The surface we are looking at belongs to a PIN domain-containing protein from Chloroflexota. It is mostly helical, with aromatic and aliphatic side chains lying among charged ones, and our binder, a nanobody, covers it with its CDR2 and CDR3 loops.

Here is the target: MACSRFGTKSLRDVNCLAIQPIFSAKLARLGLGNLANQVVVDTSLVVKWLIEESDSDKANQLARLWVRNNVEPVAPYLLPIEVANVLYQRVRRSQLSSEFAGLRMDDFFDYGLQFIQPVGLHRRAIELATQSQQGAAYDAHCLALAELLGCEYWTADERFYNAVSPAYPQVRLLSTFTG

And here is the starting nanobody: QVQLVESGGGLVQAGGSLRLSCAVSGRTVSNRVVGWFRQAPGKEREFVATIRWNGDRTLYADSVKGRFTISRDTAKNMVFLQMNSLKIEDTALYYCAVARKYFRFLIYEPIAYSYWGQGTQVTVSS

Residues are numbered sequentially along each chain, not by an antibody scheme. Every structure and binding effect you will see comes from computation, not measurement. We begin with the starting nanobody as the current lead.

The first candidate changes the binder's Asn31 to Gly and Phe105 to His. Asn31, in CDR1, has no steady contact, while Phe105, in CDR3, rests on the target's Asn60 and Ala63. The pair yields a looser predicted binder. His105 touches the target's Trp49 and hydrogen-bonds to Asn60, but leaves Ala63. A polar ring may suit this spot less well, though the glycine could also matter.

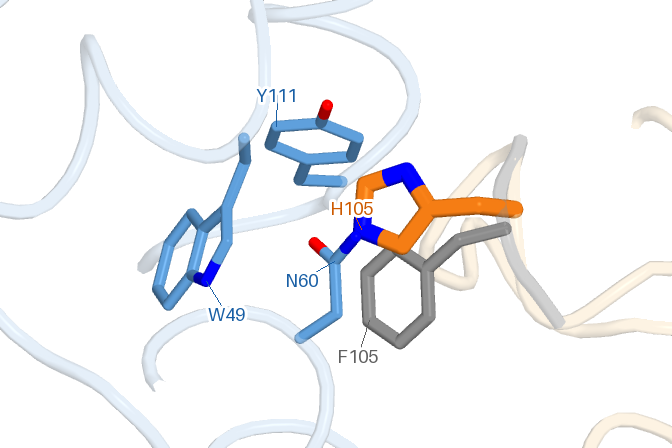
Phe105 to His near the target's Trp49, Asn60 and Tyr111, with the old side chain gray, the new one orange and target residues blue. Only one of the repeated predictions is pictured each time, with dashes for its possible hydrogen bonds; the description keeps to bonds found in a majority of the models.

Next we change Lys101 to Tyr and Phe103 to Tyr, both in CDR3. The lysine forms a salt bridge with the target's Glu72, and the phenylalanine nestles among its Trp49, Ala63, Val67 and Tyr111. Per the model, these mutations probably lower affinity. Tyr103 keeps the same neighbors, while Tyr101 trades the salt bridge for contact with Val67. The cost could be the lost charge pair or a hydroxyl in greasy surroundings.

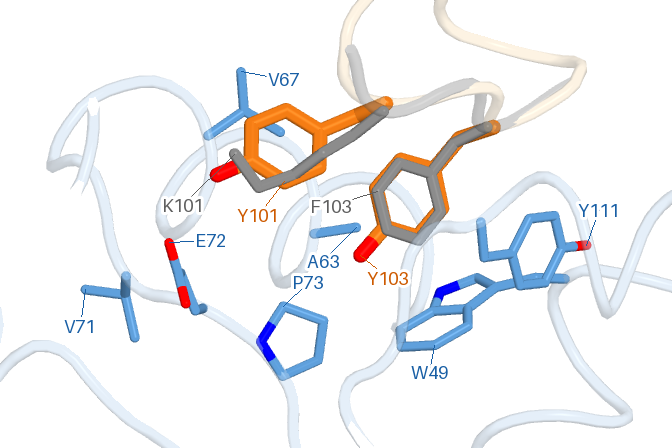
Phe103 to Tyr and Lys101 to Tyr, with target residues including Trp49, Val67 and Glu72.

Now take Tyr102 to Phe with Leu106 to Phe. The binder's Tyr102 leans on the target's Asp110, their backbones hydrogen-bonded, and Leu106 lies against the target's Arg64 and Val67. From what the model says, this likely diminishes binding. The pose shifts: Phe106 spreads onto Asn60 and Ala63, but Phe102 leaves Asp110 for Gln114. The binder also loses its Glu72 salt bridge and part of Phe103's packing, which may outweigh the gains.

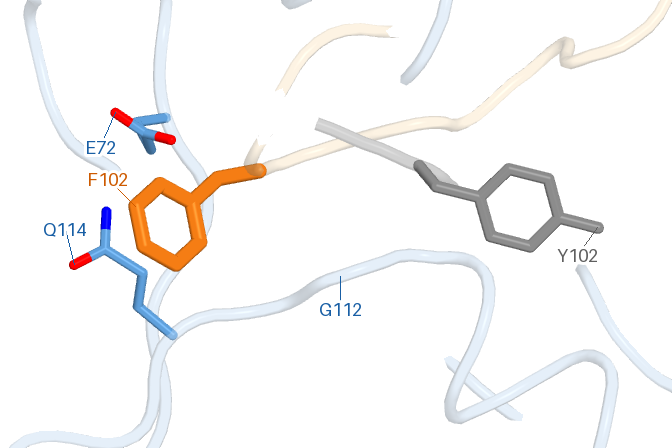
Tyr102 to Phe beside the target's Glu72, Gly112 and Gln114.

What about Tyr102 to Phe alone, at that same Asp110 contact? The binder likely ranks below the current lead. Again the pose shifts, and Phe102 lands on the target's Asn70 through Pro73, without the backbone hydrogen bond. So this mutation is unfavorable by itself, perhaps because the ring draws the loop elsewhere.

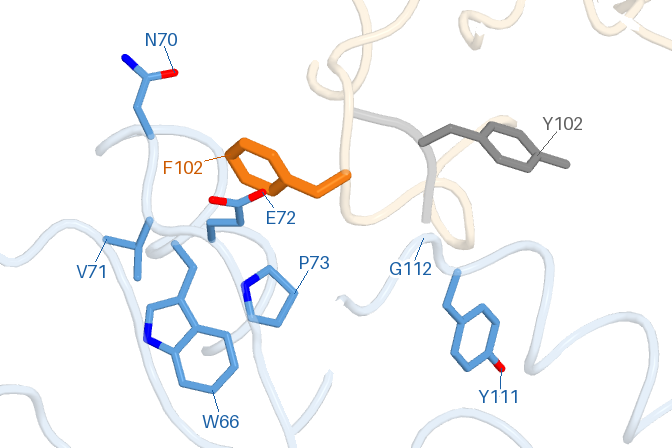
Tyr102 to Phe near the target's Asn70, Val71, Glu72 and Pro73.

We turn to Phe103 to Ser, replacing the ring that sits among the target's Trp49, Ala63, Val67 and Tyr111. The prediction is a much worse binder, and the model finds no convincing way to dock it. A small polar side chain presumably leaves that hydrophobic pocket empty.

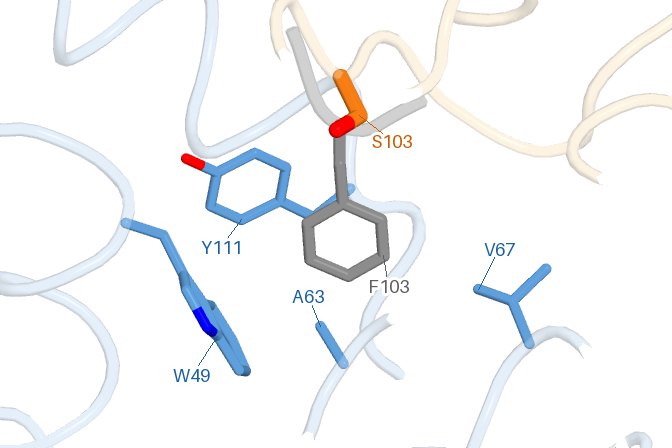
Phe103 to Ser, overlaid on the earlier pose, with the target's Trp49, Ala63, Val67 and Tyr111.

The next candidate pairs Leu106 to Gly with Glu109 to Tyr. The leucine covers the target's Arg64 and Val67, and the glutamate forms a salt bridge with that arginine. With both made, the binder is expected to bind far worse. No reliable pose emerges. Packing and charge pairing are removed together, so we cannot apportion the loss.

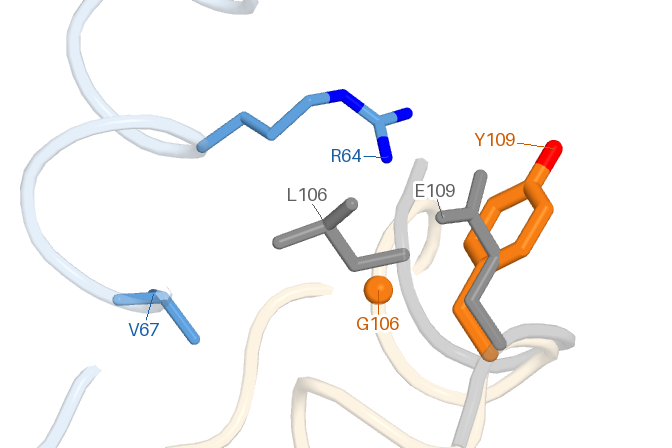
Glu109 to Tyr and Leu106 to Gly, overlaid on the earlier pose, with the target's Arg64 and Val67.

Now we combine Arg52 to Phe, in CDR2, with Lys101 to Arg. Arg52 forms salt bridges with the target's Asp107 and Asp110, and Lys101 with Glu72. The combination yields a looser binder in the model. Arg101 keeps its bridge and adds contact with Pro73, whereas Phe52 merely rests on Asp110. Losing the charge at 52 is the likelier cause, though it is not isolated here.

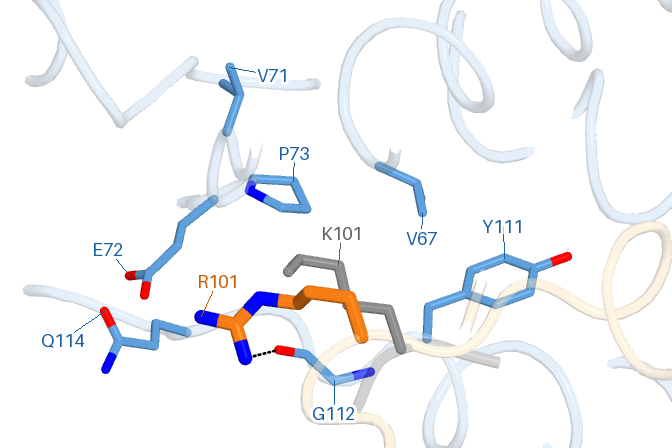
Lys101 to Arg among target residues including Glu72 and Pro73.

Consider Tyr102 to Leu, again where the binder meets the backbone of the target's Asp110. Per the model, this probably boosts affinity, and it becomes the current lead. Leu102 keeps the backbone hydrogen bond without the tyrosine's packing. Elsewhere, the binder's Arg57 gains contact with the target's Leu103, and Leu106 slips off Arg64. Those contacts do not clearly explain the gain; perhaps leucine fits the loop more comfortably than either ring.

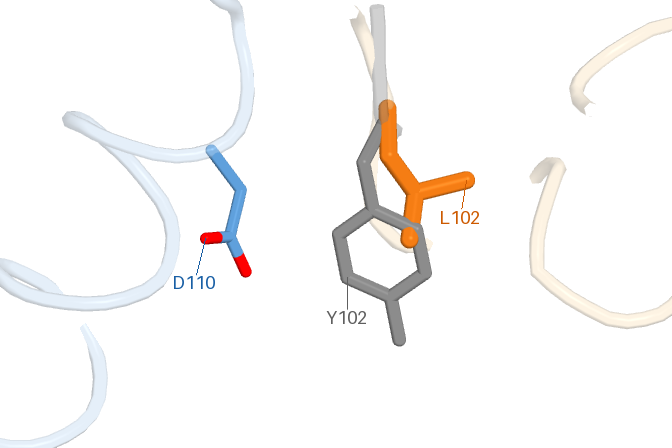
Tyr102 to Leu beside the target's Asp110.

On this background we try Arg57 to Phe and Leu102 to Gly. Arg57, in CDR2, pairs with the target's Asp107 and hydrogen-bonds to its Leu103 backbone, near its Arg104; Leu102 holds the Asp110 backbone. The model says binding likely diminishes sharply, and it cannot place the binder with confidence. Either the missing charge or a floppier CDR3 could be responsible.

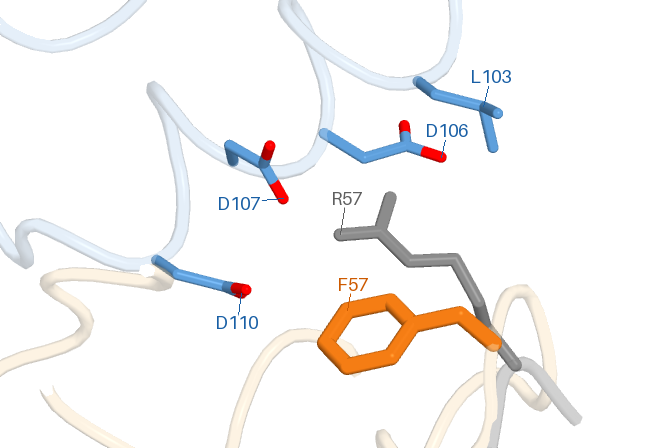
Arg57 to Phe, overlaid on the earlier pose, with the target's Leu103, Asp106, Asp107 and Asp110.

Then comes Ala99 to Gly, at a CDR3 residue with no steady target contact. The binder likely ranks far below the current lead. Gly99 makes no contact either, yet the interface rearranges: Arg57 gains the target's Asp110 and loses Leu103, Phe105 gains Trp49, and Lys101 loses its Glu72 bridge. I would infer that the alanine helps shape the loop.

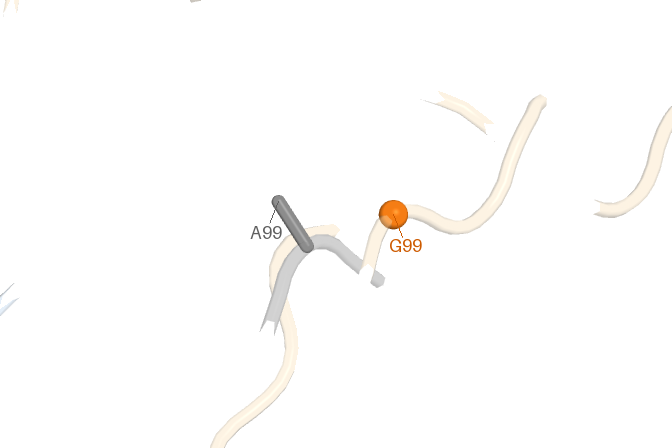
Ala99 to Gly, with no target residue close enough to draw.

Next are Arg104 to Trp and Ile111 to Phe. The binder's Arg104 pairs with the target's Asp107 but sits close to the target's own Arg104, while Ile111 touches Arg68. The prediction is a better binder, so both mutations pass into the current lead. Trp104 lies against Asp107 and Asp110, hydrogen-bonding to the latter, and Phe111 spans Arg64, Val67 and Arg68. The binder's Phe105, Leu106 and Glu109 also gain packing. Relief of charge repulsion and broader coverage may both help, but they share the credit.

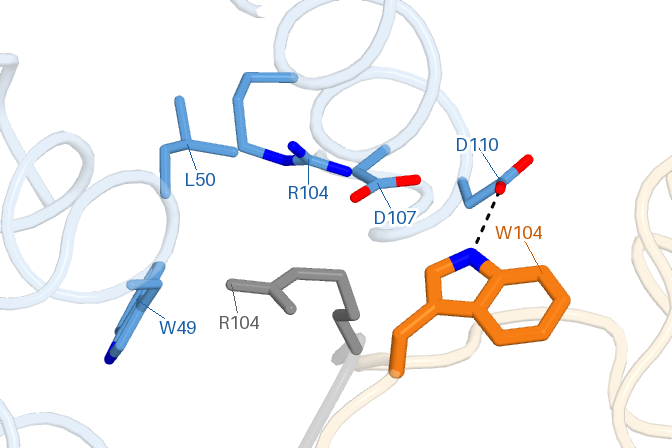
Arg104 to Trp near the target's Trp49, Arg104, Asp107 and Asp110.

We move to Phe105 to Leu, where the ring now touches the target's Trp49, Asn60 and Ala63. If this mutation is made, the binder is predicted to bind much worse. No trustworthy pose remains. Hydrophobicity alone seems insufficient; the site probably needs a broad, nonpolar ring.

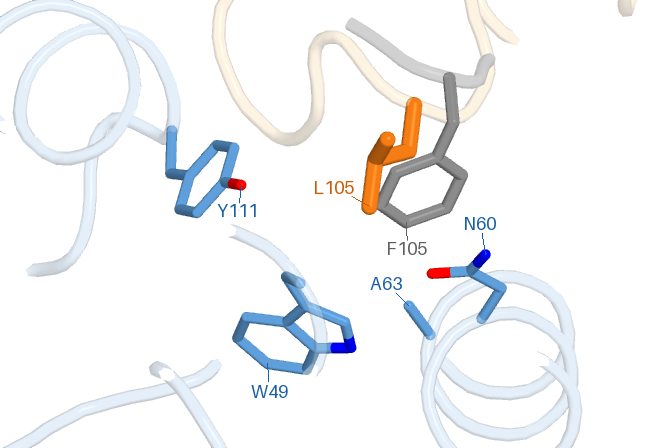
Phe105 to Leu, overlaid on the earlier pose, with the target's Trp49, Asn60, Ala63 and Tyr111.

Now the binder's Phe111 goes to Tyr, on top of the target's Arg64, Val67 and Arg68. This yields a looser predicted binder. The new tyrosine hydrogen-bonds to Arg64 instead of packing against it, and the binder's Glu109 loses its packing there too. Apparently the hydrogen bond does not repay that loss.

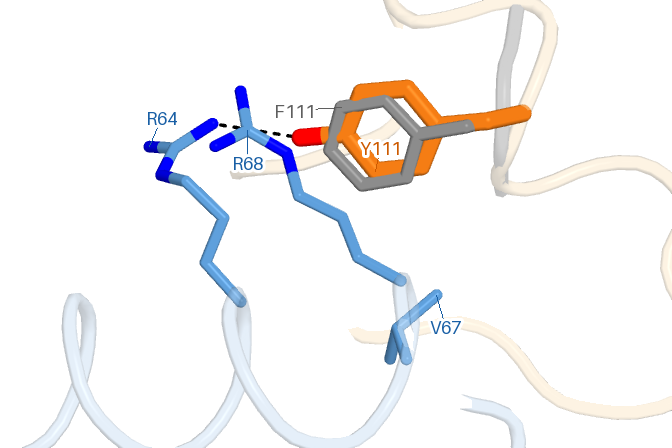
Phe111 to Tyr beside the target's Arg64, Val67 and Arg68.

At the same position, over the same three target residues, we try Phe111 to Leu. Per the model, this probably lowers affinity a great deal. Leu111 touches Val67 and Arg68 but misses Arg64, and Glu109 again loses its packing. A flat ring plausibly covers the arginines as a branched chain cannot.

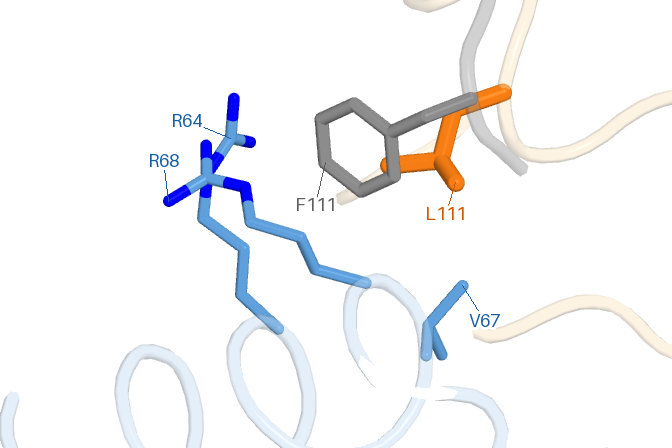
Phe111 to Leu beside the target's Arg64, Val67 and Arg68.

Back in CDR2, Arg52 to Leu replaces the side chain that bridges the target's Asp107 and Asp110. From what the model says, binding likely falls steeply, and the pose becomes uncertain. As with phenylalanine here, an uncharged side chain presumably leaves those aspartates short of a partner.

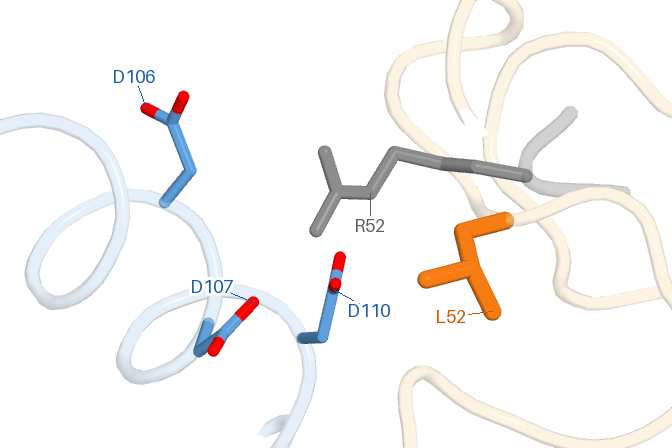
Arg52 to Leu, overlaid on the earlier pose, with the target's Asp106, Asp107 and Asp110.

Now take Ala99 to Gly together with Tyr108 to Gly, two CDR3 residues without steady target contacts. The binder likely ranks far below the current lead. Neither glycine engages the target, and Lys101 abandons Glu72 for contact with Asp110. That bridge also broke with Gly99 alone, which again suggests a loosened loop, though Gly108's share is unknown.

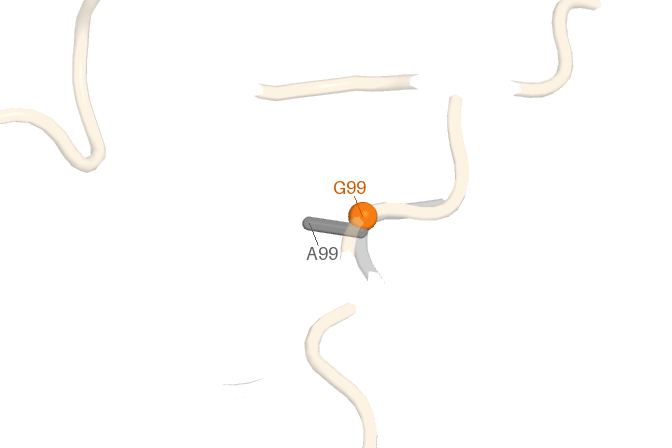
Ala99 to Gly, with no target residue within drawing range.

Our best design, then, carries Tyr102 to Leu, Arg104 to Trp and Ile111 to Phe. It is predicted to bind far better than the start, with moderate confidence in the modelled interface.

Here is its sequence: QVQLVESGGGLVQAGGSLRLSCAVSGRTVSNRVVGWFRQAPGKEREFVATIRWNGDRTLYADSVKGRFTISRDTAKNMVFLQMNSLKIEDTALYYCAVARKLFWFLIYEPFAYSYWGQGTQVTVSS

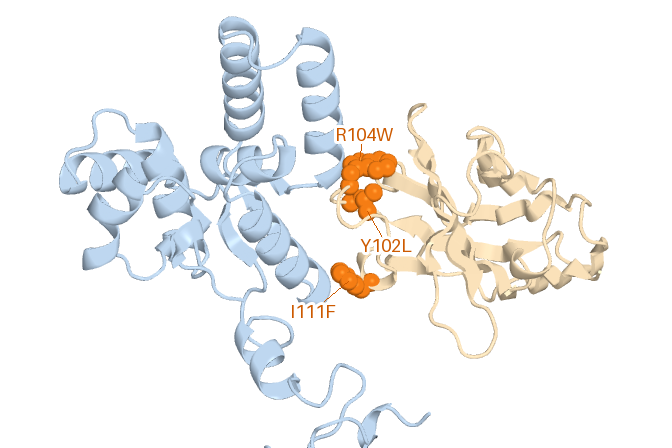
The final complex, target pale blue and binder pale orange, with the changed side chains as orange spheres.

So what does this target want? The predictions favor phenylalanines at binder positions 103 and 105, against the patch around the target's Trp49 and Ala63, and another at 111, across Arg64, Val67 and Arg68. They favor Arg52 facing the target's Asp107 and Asp110, and Leu102 with its backbone bond to Asp110. On evidence from paired mutations only, they also favor the binder's Trp104 and Arg57 by those aspartates, Lys101 by Glu72, and Leu106 and Glu109 by Arg64.

They discourage shrinking the three phenylalanines, adding a hydroxyl at 111, placing phenylalanine at 102 and removing the charge at 52. And they warn against glycine in CDR3, even at position 99, which has no steady contact with the target.